# Mutating an antibody against a DUF3343 protein

The starting design is an antibody Fv, a paired heavy and light variable domain, directed at a DUF3343 domain-containing protein from Bacteroidota. All structures and binding effects described here come from computation, not experiment.

Target sequence: MEERRVFLFRNIHNVIQGEKAILEKGYWYQIIPVPSNISSECGMCIHIKENDYKFVKHLLETKGIAHSIEII

Starting design: VH: QVQLQQSGAELVRPGASVTLSCKASGYNFSILNIHWVKQTPVHGLEWIGTIGMLFGLTAYNQKFKGKAILTAGKSSSTAYMELRSLTSEDSAVYYCTGPDYDIDYWGQGTLVTVSA VL: DVVMTQTPLSLPVSLGDQASISCRSSQSLLQSNGDNDLHWYLQKPGQSPNLLIYKGSIRASGVPDRFSGSGSGTDFTLKISRVEAEDLGVYFCSQNYRLPLTFGGGTKLEIK

A model of the two together, with the target as the first chain:
């Protein structure tokens, strides 16, 4: 069973901001639905490669994009 | 399961443009990212770019910037690729693929032949 | 860009032979969690590519266990323990470690 590192966002606008920032830096990503067992205001999250997630966390913090991180 | 259905073969003249389509069916297509891939005997498989189906955000392989334009019809669950200023080098089979982190889905391919 | 180099370009075999295909990347594809972002596809004649092995060693659903993937980092191998007629076609490796996505040049598995 594969565990996936995901970024959660408060709303769809923040998902779009996150996606754009991540893509501009050339990171691989995928938008996926948030599992029903995770509390989230937005039903979508961004899956990031395990080697990249700490860099993506820093990127989003630098751009002021609110997020949290889960393993699903 | 996700299925990707591509538009039919195209025979086009040099200098023209063509638009290929890729219709997704299956579970929750608004969240798919669709990649486009070119296949030729000389260069093998080459990634053209990707489009997010929900918001239409795109990224391109630098090699194909200006050649390919990716768009999406969210309500129709269809991704589109326009190939511009066609030359014989654009003759290829073009695939759309949908990333699922556990399964890659490929369309059946669209043959584009550029001929005077 | 990550360059993917496949060898051999053509691999003639007899049915029942073992086959071995190599894929080398210009940089490591190994994630810190131990996953390798290297995948193998088989494209049978007249068909689109189909996923065979993902993350270097995990067989996709429905893939027979005569297929095995091994390697890590920059060097990867696909092995077929006993080639069957349905295995003929072109094998590609690919990486999704970073954009742009890139593919090996392919290995044509064909009958002698």
């Amino acid at each position: 069973m594969e565990e996936r590192r995901v970024f959660l966002f408060r709303n769809i606008h923040n998902v779009i901001q996150g996606e754009k920032a991540i893509l501009e830096k050339g990171y691989w990503y995928q938008i996926i639905p948030v599992p029903s067992n995770i509390s989230s205001e937005c039903g979508m999250c961004i899956h990031i490669k395990e080697n990249d997630y700490k860099f993506v966390k820093h990127l989003l913090e630098t751009k002021g994009i609110a997020h949290s991180i889960e393993i699903i | 399961q996700v299925q990707l259905q591509q538009s039919g073969a195209e025979l086009v003249r040099p200098g023209a443009s063509v638009t290929l389509s890729c219709k997704a069916s299956g579970y929750n297509f608004s969240i798919l990212n669709i990649h486009w891939v070119k296949q030729t005997p000389v260069h093998g498989l080459e990634w053209i770019g990707t489009i997010g189906m929900l918001f239409g955000l795109t990224a391109y392989n630098q090699k194909f910037k200006g050649k390919a334009i990716l768009t999406a019809g969210k309500s129709s669950s269809t991704a589109y690729m326009e190939l511009r200023s066609l030359t014989s080098e654009d003759s290829a089979v073009y695939y759309c693929t949908g990333p699922d982190y556990d399964i890659d889905y490929w369309g059946q391919g669209t043959l584009v032949t550029v001929s005077a | 860009d990550v360059v993917m180099t496949q060898t051999p370009l053509s691999l003639p075999v007899s049915l029942g032979d073992q086959a071995s295909i190599s894929c080398r990347s210009s940089q490591s594809l190994l994630q810190s969690n131990g996953d390798n972002d290297l995948h193998w596809y088989l494209q049978k004649p007249g068909q689109s590519p189909n996923l065979l092995i993902y993350k270097g060693s995990i067989r996709a659903s429905g893939v027979p266990d005569r297929f095995s993937g091994s390697g890590s980092g920059t060097d990867f191998t696909l092995k077929i323990s006993r080639v069957e007629a349905e295995d003929l076609g072109v094998y590609f490796c690919s990486q999704n470690y970073r954009l742009p996505l890139t593919f090996g040049g392919g290995t044509k598995l064909e009958i002698k």

Residues are numbered sequentially along each chain, not by an antibody convention. Binder residues are marked heavy or light.

The heavy chain makes mostly nonpolar contacts. In CDR-H2, heavy F55 lies against the target's helical I12 and I16, and heavy L57 against target E19, K20 and L23. Heavy I31 meets target P33 and M44, while heavy Y101 rests on target W28. The light chain is more polar, with hydrogen bonds to target K49 and N51 and salt bridges from light D37 to target K49 and from light K55 to target E2.

Each variant is built from and compared with the baseline, the best design up to that point.

## Light N to D at position 96

What happens when this CDR-L3 amide becomes an acid?

Prediction: Computed binding stays about level, and the baseline is unchanged.

Light N96 hydrogen-bonds to target K49. The aspartate forms a salt bridge with that lysine, along with backbone hydrogen bonds involving target W28 and K49. Heavy L32 gains contact with target I32, while heavy A59 leaves target L23. Since light D37 already pairs with the lysine, a second acid may add little.

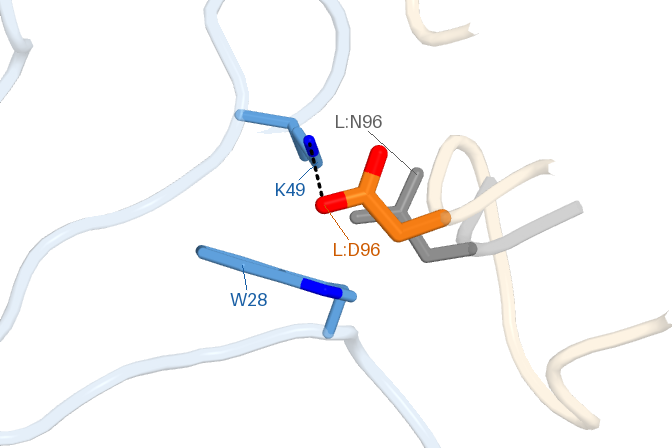
Light N to D at position 96 beside target W28 and K49, with the old side chain gray, the new one orange and target residues blue. In every panel, a dashed line is a polar contact in that particular model; only those that persist from model to model count as bonds in the text.

## Heavy F to E at position 55

What does a charge in place of this CDR-H2 ring do?

Prediction: There is no real shift in computed binding, so the starting design stays.

The phenylalanine covers target I12 and I16, whereas glutamate reaches only I16. Heavy L54 picks up the contact with target I12, which may offset the loss.

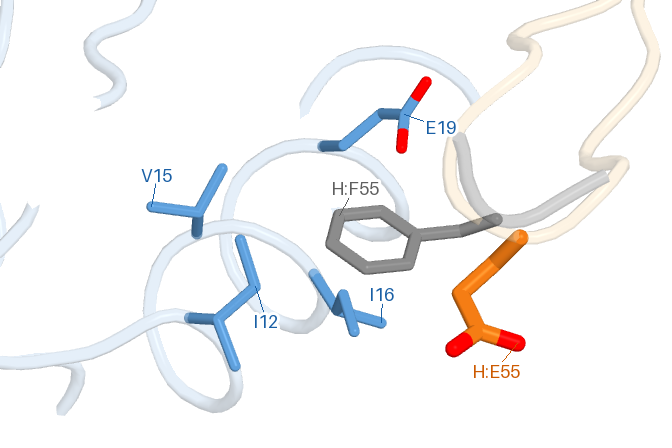
Heavy F to E at position 55, with target I12, V15, I16 and E19.

## Heavy P to A at position 99

How does the design respond to alanine in place of this CDR-H3 proline?

Prediction: Computed binding holds steady, and the mutation is not kept.

Both residues only graze target Q30, although heavy L32 gains contact with target I32. The proline's rigid ring appears to contribute little here.

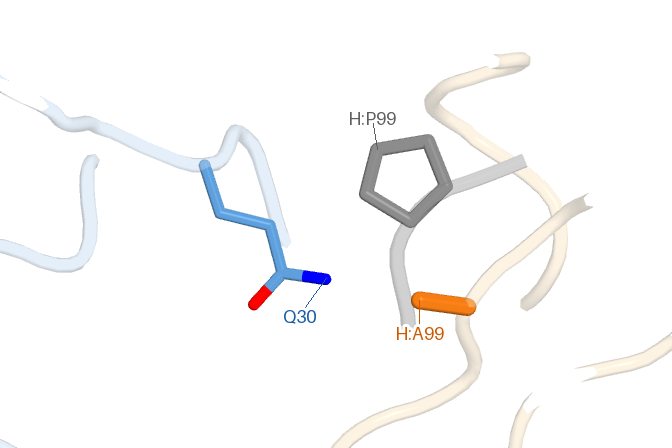
Heavy P to A at position 99, with target Q30.

## Heavy F to Y at position 55

What follows from adding a hydroxyl to the ring?

Prediction: Computed binding is much the same, leaving the baseline in place.

Tyrosine retains the aromatic ring that meets target I12 and I16, but this variant cannot be placed reliably, so its contacts offer no explanation.

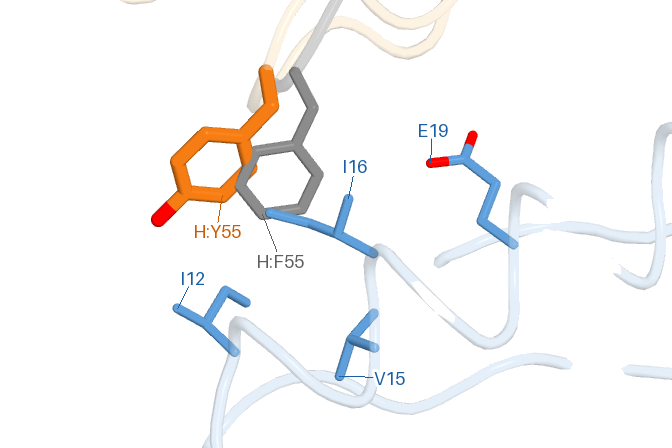
Heavy F to Y at position 55, with target I12, V15, I16 and E19.

## Heavy N to D at position 33

How does an acid fare at this CDR-H1 position?

Prediction: Computed binding goes down, and the asparagine stays.

Heavy N33 lightly brushes target E19, Y29, Q30 and I31. The modelled position of the aspartate is uncertain. It may suffer from bringing negative charge near target E19, or from lacking the amide's hydrogen-bond donor.

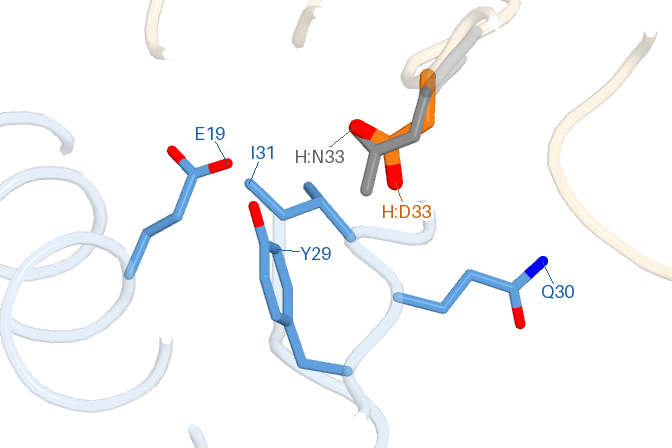
Heavy N to D at position 33, with target E19, Y29, Q30 and I31.

## Heavy Y to L at position 101

What if this CDR-H3 aromatic becomes aliphatic?

Prediction: Computed binding hardly moves, and the baseline carries on.

Heavy Y101 lies against target W28. Leucine could also offer the tryptophan a nonpolar surface, but no dependable structure shows whether it does.

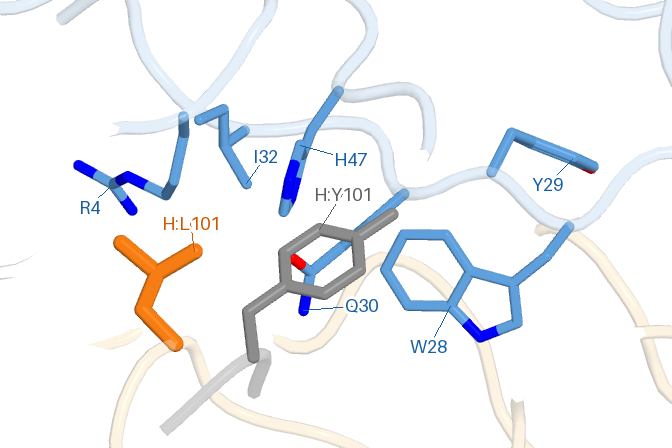
Heavy Y to L at position 101, with target R4, W28, Y29, Q30, I32 and H47.

## Heavy I to W at position 31, heavy L to A at position 57 and light A to L at position 60

What do these mutations in CDR-H1, CDR-H2 and CDR-L2 do together?

Prediction: Computed binding goes up sharply, and the variant becomes the baseline with all three mutations.

Heavy I31 touches target P33 and M44, but the tryptophan finds no lasting partner. At heavy position 57, alanine keeps the contact with target E19 and gives up K20 and L23. Light position 60 makes no consistent contact either way. Elsewhere, light N96 gains a backbone hydrogen bond to target K49.

These contacts do not explain so large a gain. The Fv may settle differently against the target, and no single mutation can be credited.

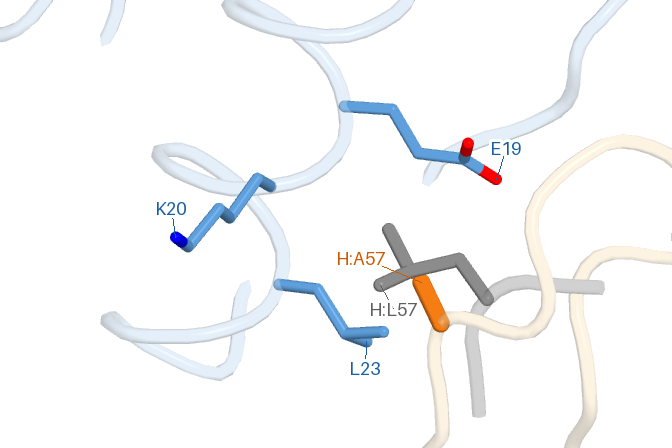
Heavy L to A at position 57, with target E19, K20 and L23.

## Heavy W to T at position 31

What comes of exchanging the new tryptophan for a small, branched residue?

Prediction: Computed binding goes up, and heavy T31 joins the baseline.

Where tryptophan has no stable contact, threonine sits against the target's strand residue I31. Light L30 also gains a backbone hydrogen bond to target N51. The compact side chain probably fits beside the strand more easily.

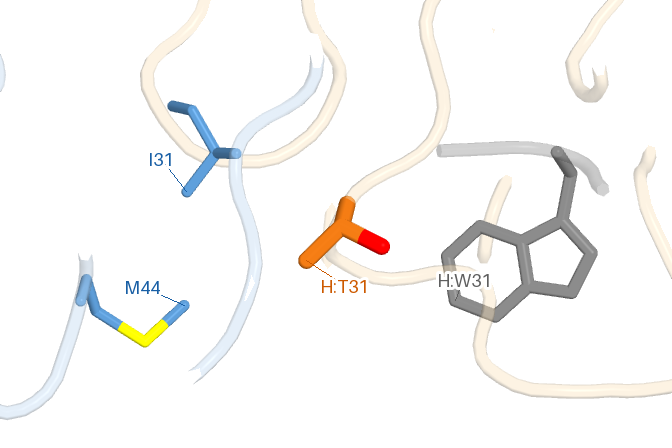
Heavy W to T at position 31, with target I31 and M44 and the old binder laid onto the new pose.

## Heavy S to A at position 30

What is the effect of removing the neighbouring hydroxyl in CDR-H1?

Prediction: Computed binding goes down steeply, so the serine remains.

Heavy S30 has no persistent target contact, and alanine only skims target I31 and M44. Heavy T31 gains target I32 and P33, and light N33 gains target E50, but light L99 loses its main-chain hydrogen bond with target G26. The serine may support a loop shape that positions the whole Fv.

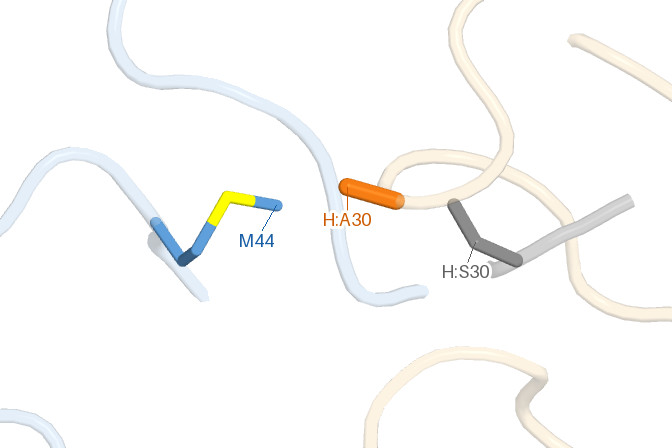
Heavy S to A at position 30, with target M44.

## Light L to I at position 99

How does an isomer of this CDR-L3 leucine behave?

Prediction: A large drop in computed binding leaves the baseline as it is.

Light L99 nestles against target G26, and their backbones share a hydrogen bond. Isoleucine holds neither interaction. Its branch sits closer to the main chain and may hinder that close approach.

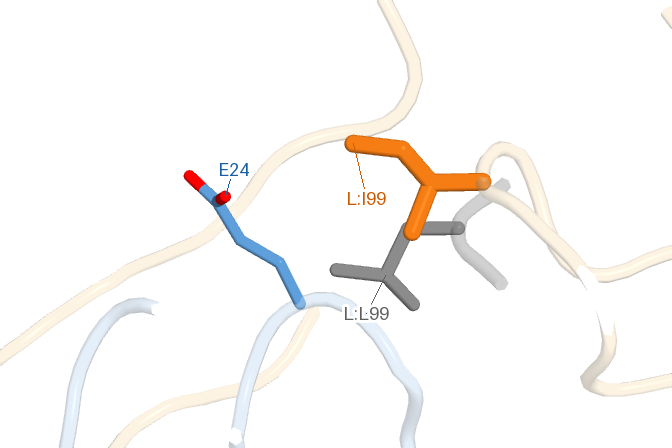
Light L to I at position 99, with target E24 and the old binder laid onto the new pose.

## Light L to F at position 99

What about an aromatic ring at the same position?

Prediction: Here too, computed binding goes far down, and leucine is retained.

Phenylalanine meets target W28 and Y29 instead of G26, and the backbone hydrogen bond disappears. Light N33 and K55 gain contact with target E50 and E2 respectively, while heavy L54 leaves target I31. The new contacts seem a poor substitute for the close fit at the glycine.

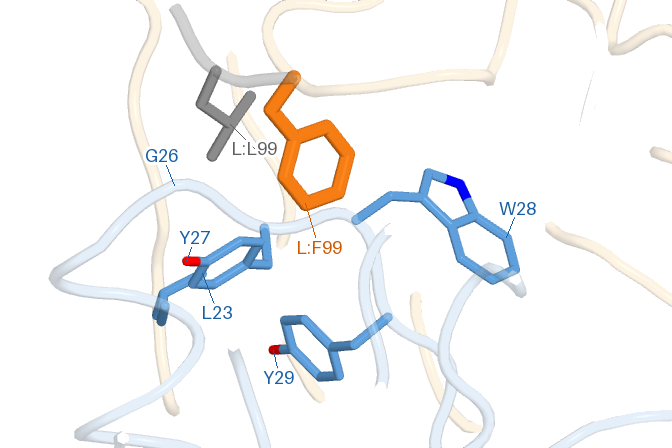
Light L to F at position 99, with target L23, G26, Y27, W28 and Y29.

## Heavy T to A at position 58

What does trimming this CDR-H2 threonine do?

Prediction: Computed binding goes down by a wide margin, and the mutation is dropped.

Either residue makes only glancing contact with target L23. Farther away, the backbone hydrogen bonds from light L30 to target N51 and from light L99 to target G26 vanish, while heavy T31 gains target M44 and light N33 gains target E50. This suggests that the threonine helps set the binder's orientation.

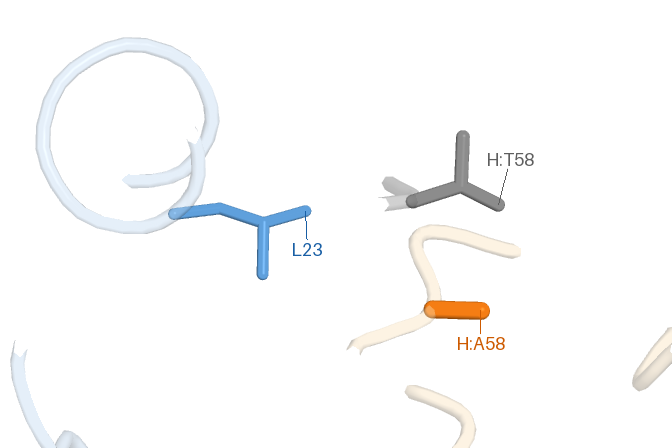
Heavy T to A at position 58, with target L23.

## Heavy F to I at position 55

How does a branched hydrophobic residue compare with the ring?

Prediction: Computed binding falls a long way, so phenylalanine stays.

In this baseline, heavy F55 spans target I12, I16 and I31. Isoleucine reaches only I16. The hydrogen bond between light L99 and target G26 is also lost, despite new contacts from light N33 to target E50 and light N96 to target W28.

Glutamate and tyrosine are neutral in the starting design, where the ring does not reach target I31. Its importance may therefore depend on the newer fit.

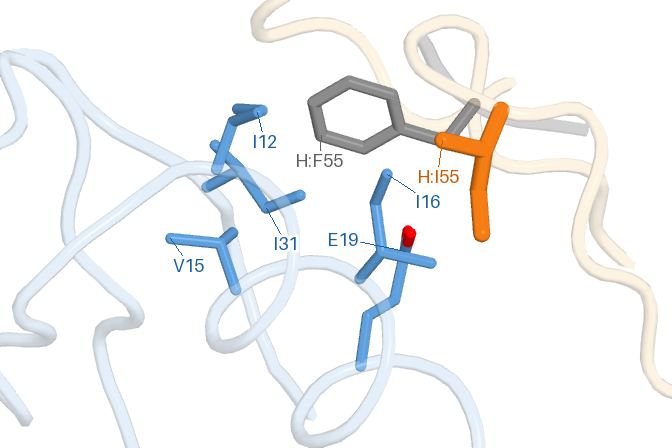
Heavy F to I at position 55, with target I12, V15, I16, E19 and I31.

## Light Y to R at position 97

What happens with a positive charge at this CDR-L3 position?

Prediction: Computed binding goes up, and light R97 is carried into the baseline.

Tyrosine hydrogen-bonds to target N51, whereas arginine forms a salt bridge with the adjacent helical D52. Light Q31 loses contact with target N51, and light N96 loses its backbone hydrogen bond to target K49. The new charge pair apparently outweighs both losses.

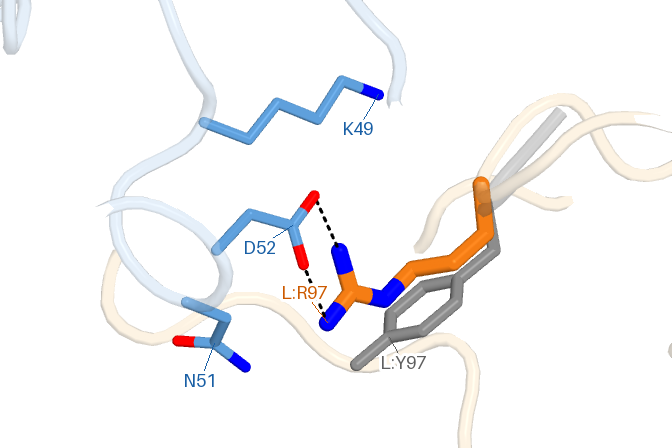
Light Y to R at position 97, with target K49, N51 and D52.

## Heavy G to N at position 52

What results from giving this CDR-H2 glycine a side chain?

Prediction: Computed binding goes down heavily, and the glycine is kept.

Heavy G52 lies just within reach of target E19 and Y29. Asparagine presses against target I31, and heavy L54 and F55 gain target M44. Meanwhile, heavy N33 loses its packing and hydrogen bonds with target Y29, bonding to the backbone of target I31 instead. The added bulk probably displaces heavy N33 from a better position.

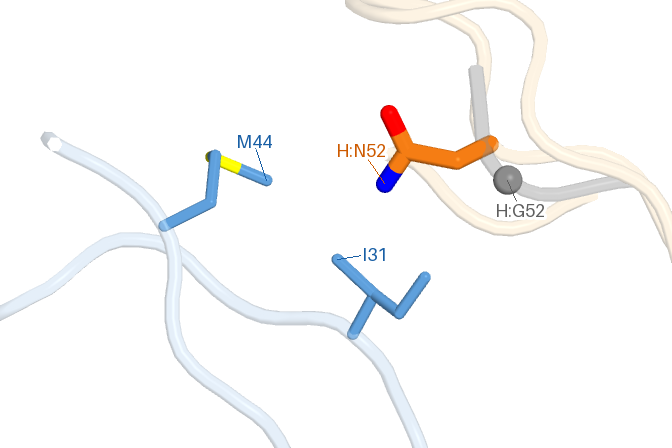
Heavy G to N at position 52, with target I31 and M44 and the old binder laid onto the new pose.

## Light L to Y at position 99

How does tyrosine do in place of this leucine?

Prediction: Computed binding goes down, and the baseline stands.

Tyrosine preserves the contact and backbone hydrogen bond with target G26 and extends to target L23 and Y27. Light K55 gains a salt bridge with target E2 and light N96 a backbone hydrogen bond to target K49, but heavy T50 loses target L23, perhaps crowded out by the ring. Keeping the G26 bond may explain why the loss is milder than with isoleucine or phenylalanine.

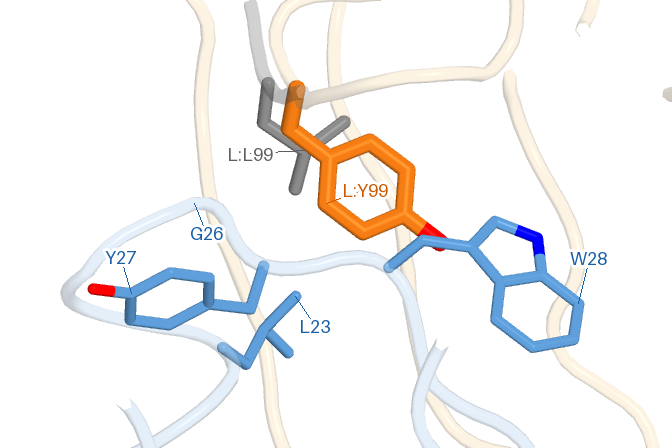
Light L to Y at position 99, with target L23, G26, Y27 and W28.

## The final design

The best design combines heavy I to T at position 31, heavy L to A at position 57, light A to L at position 60 and light Y to R at position 97. Its computed binding is far above that of the start, and its interface is modelled with confidence.

Final design: VH: QVQLQQSGAELVRPGASVTLSCKASGYNFSTLNIHWVKQTPVHGLEWIGTIGMLFGATAYNQKFKGKAILTAGKSSSTAYMELRSLTSEDSAVYYCTGPDYDIDYWGQGTLVTVSA VL: DVVMTQTPLSLPVSLGDQASISCRSSQSLLQSNGDNDLHWYLQKPGQSPNLLIYKGSIRLSGVPDRFSGSGSGTDFTLKISRVEAEDLGVYFCSQNRRLPLTFGGGTKLEIK

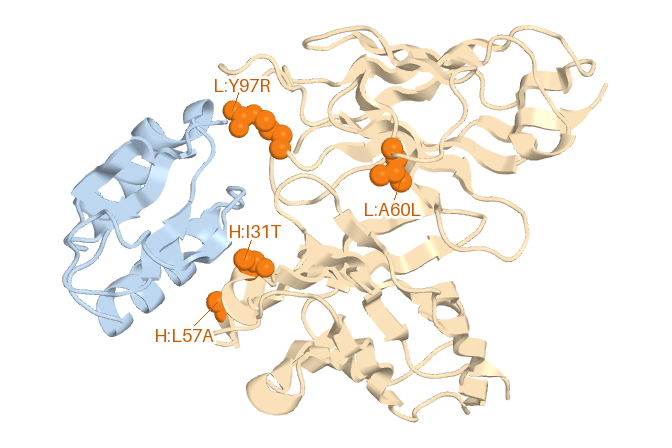
The final complex, with the target pale blue, the binder pale orange and side chains that differ from the start as orange spheres.

## What this target wants

The predictions favor a broad hydrophobic ring at heavy position 55, spanning target I12, I16 and I31, with heavy L54 alongside. They favor an amide at heavy position 33 to hydrogen-bond with target Y29, and glycine at heavy position 52, probably to leave it room. Threonine is preferred to tryptophan at heavy position 31. Heavy Y101 meets target W28 and H47, though leucine is tolerated there in the starting design.

On the light chain, they favor leucine at position 99, backbone to backbone with target G26, while light R98 bonds to the backbone of target K25 and G26. Complementary charges complete the interface: light D37 for target K49 and light R97 for target D52.

The predictions argue against an acid at heavy position 33, isoleucine at heavy position 55, and isoleucine or aromatics at light position 99. They also discourage trimming heavy S30 or T58 to alanine, since residues that scarcely meet the target may still hold the rest of the interface in place.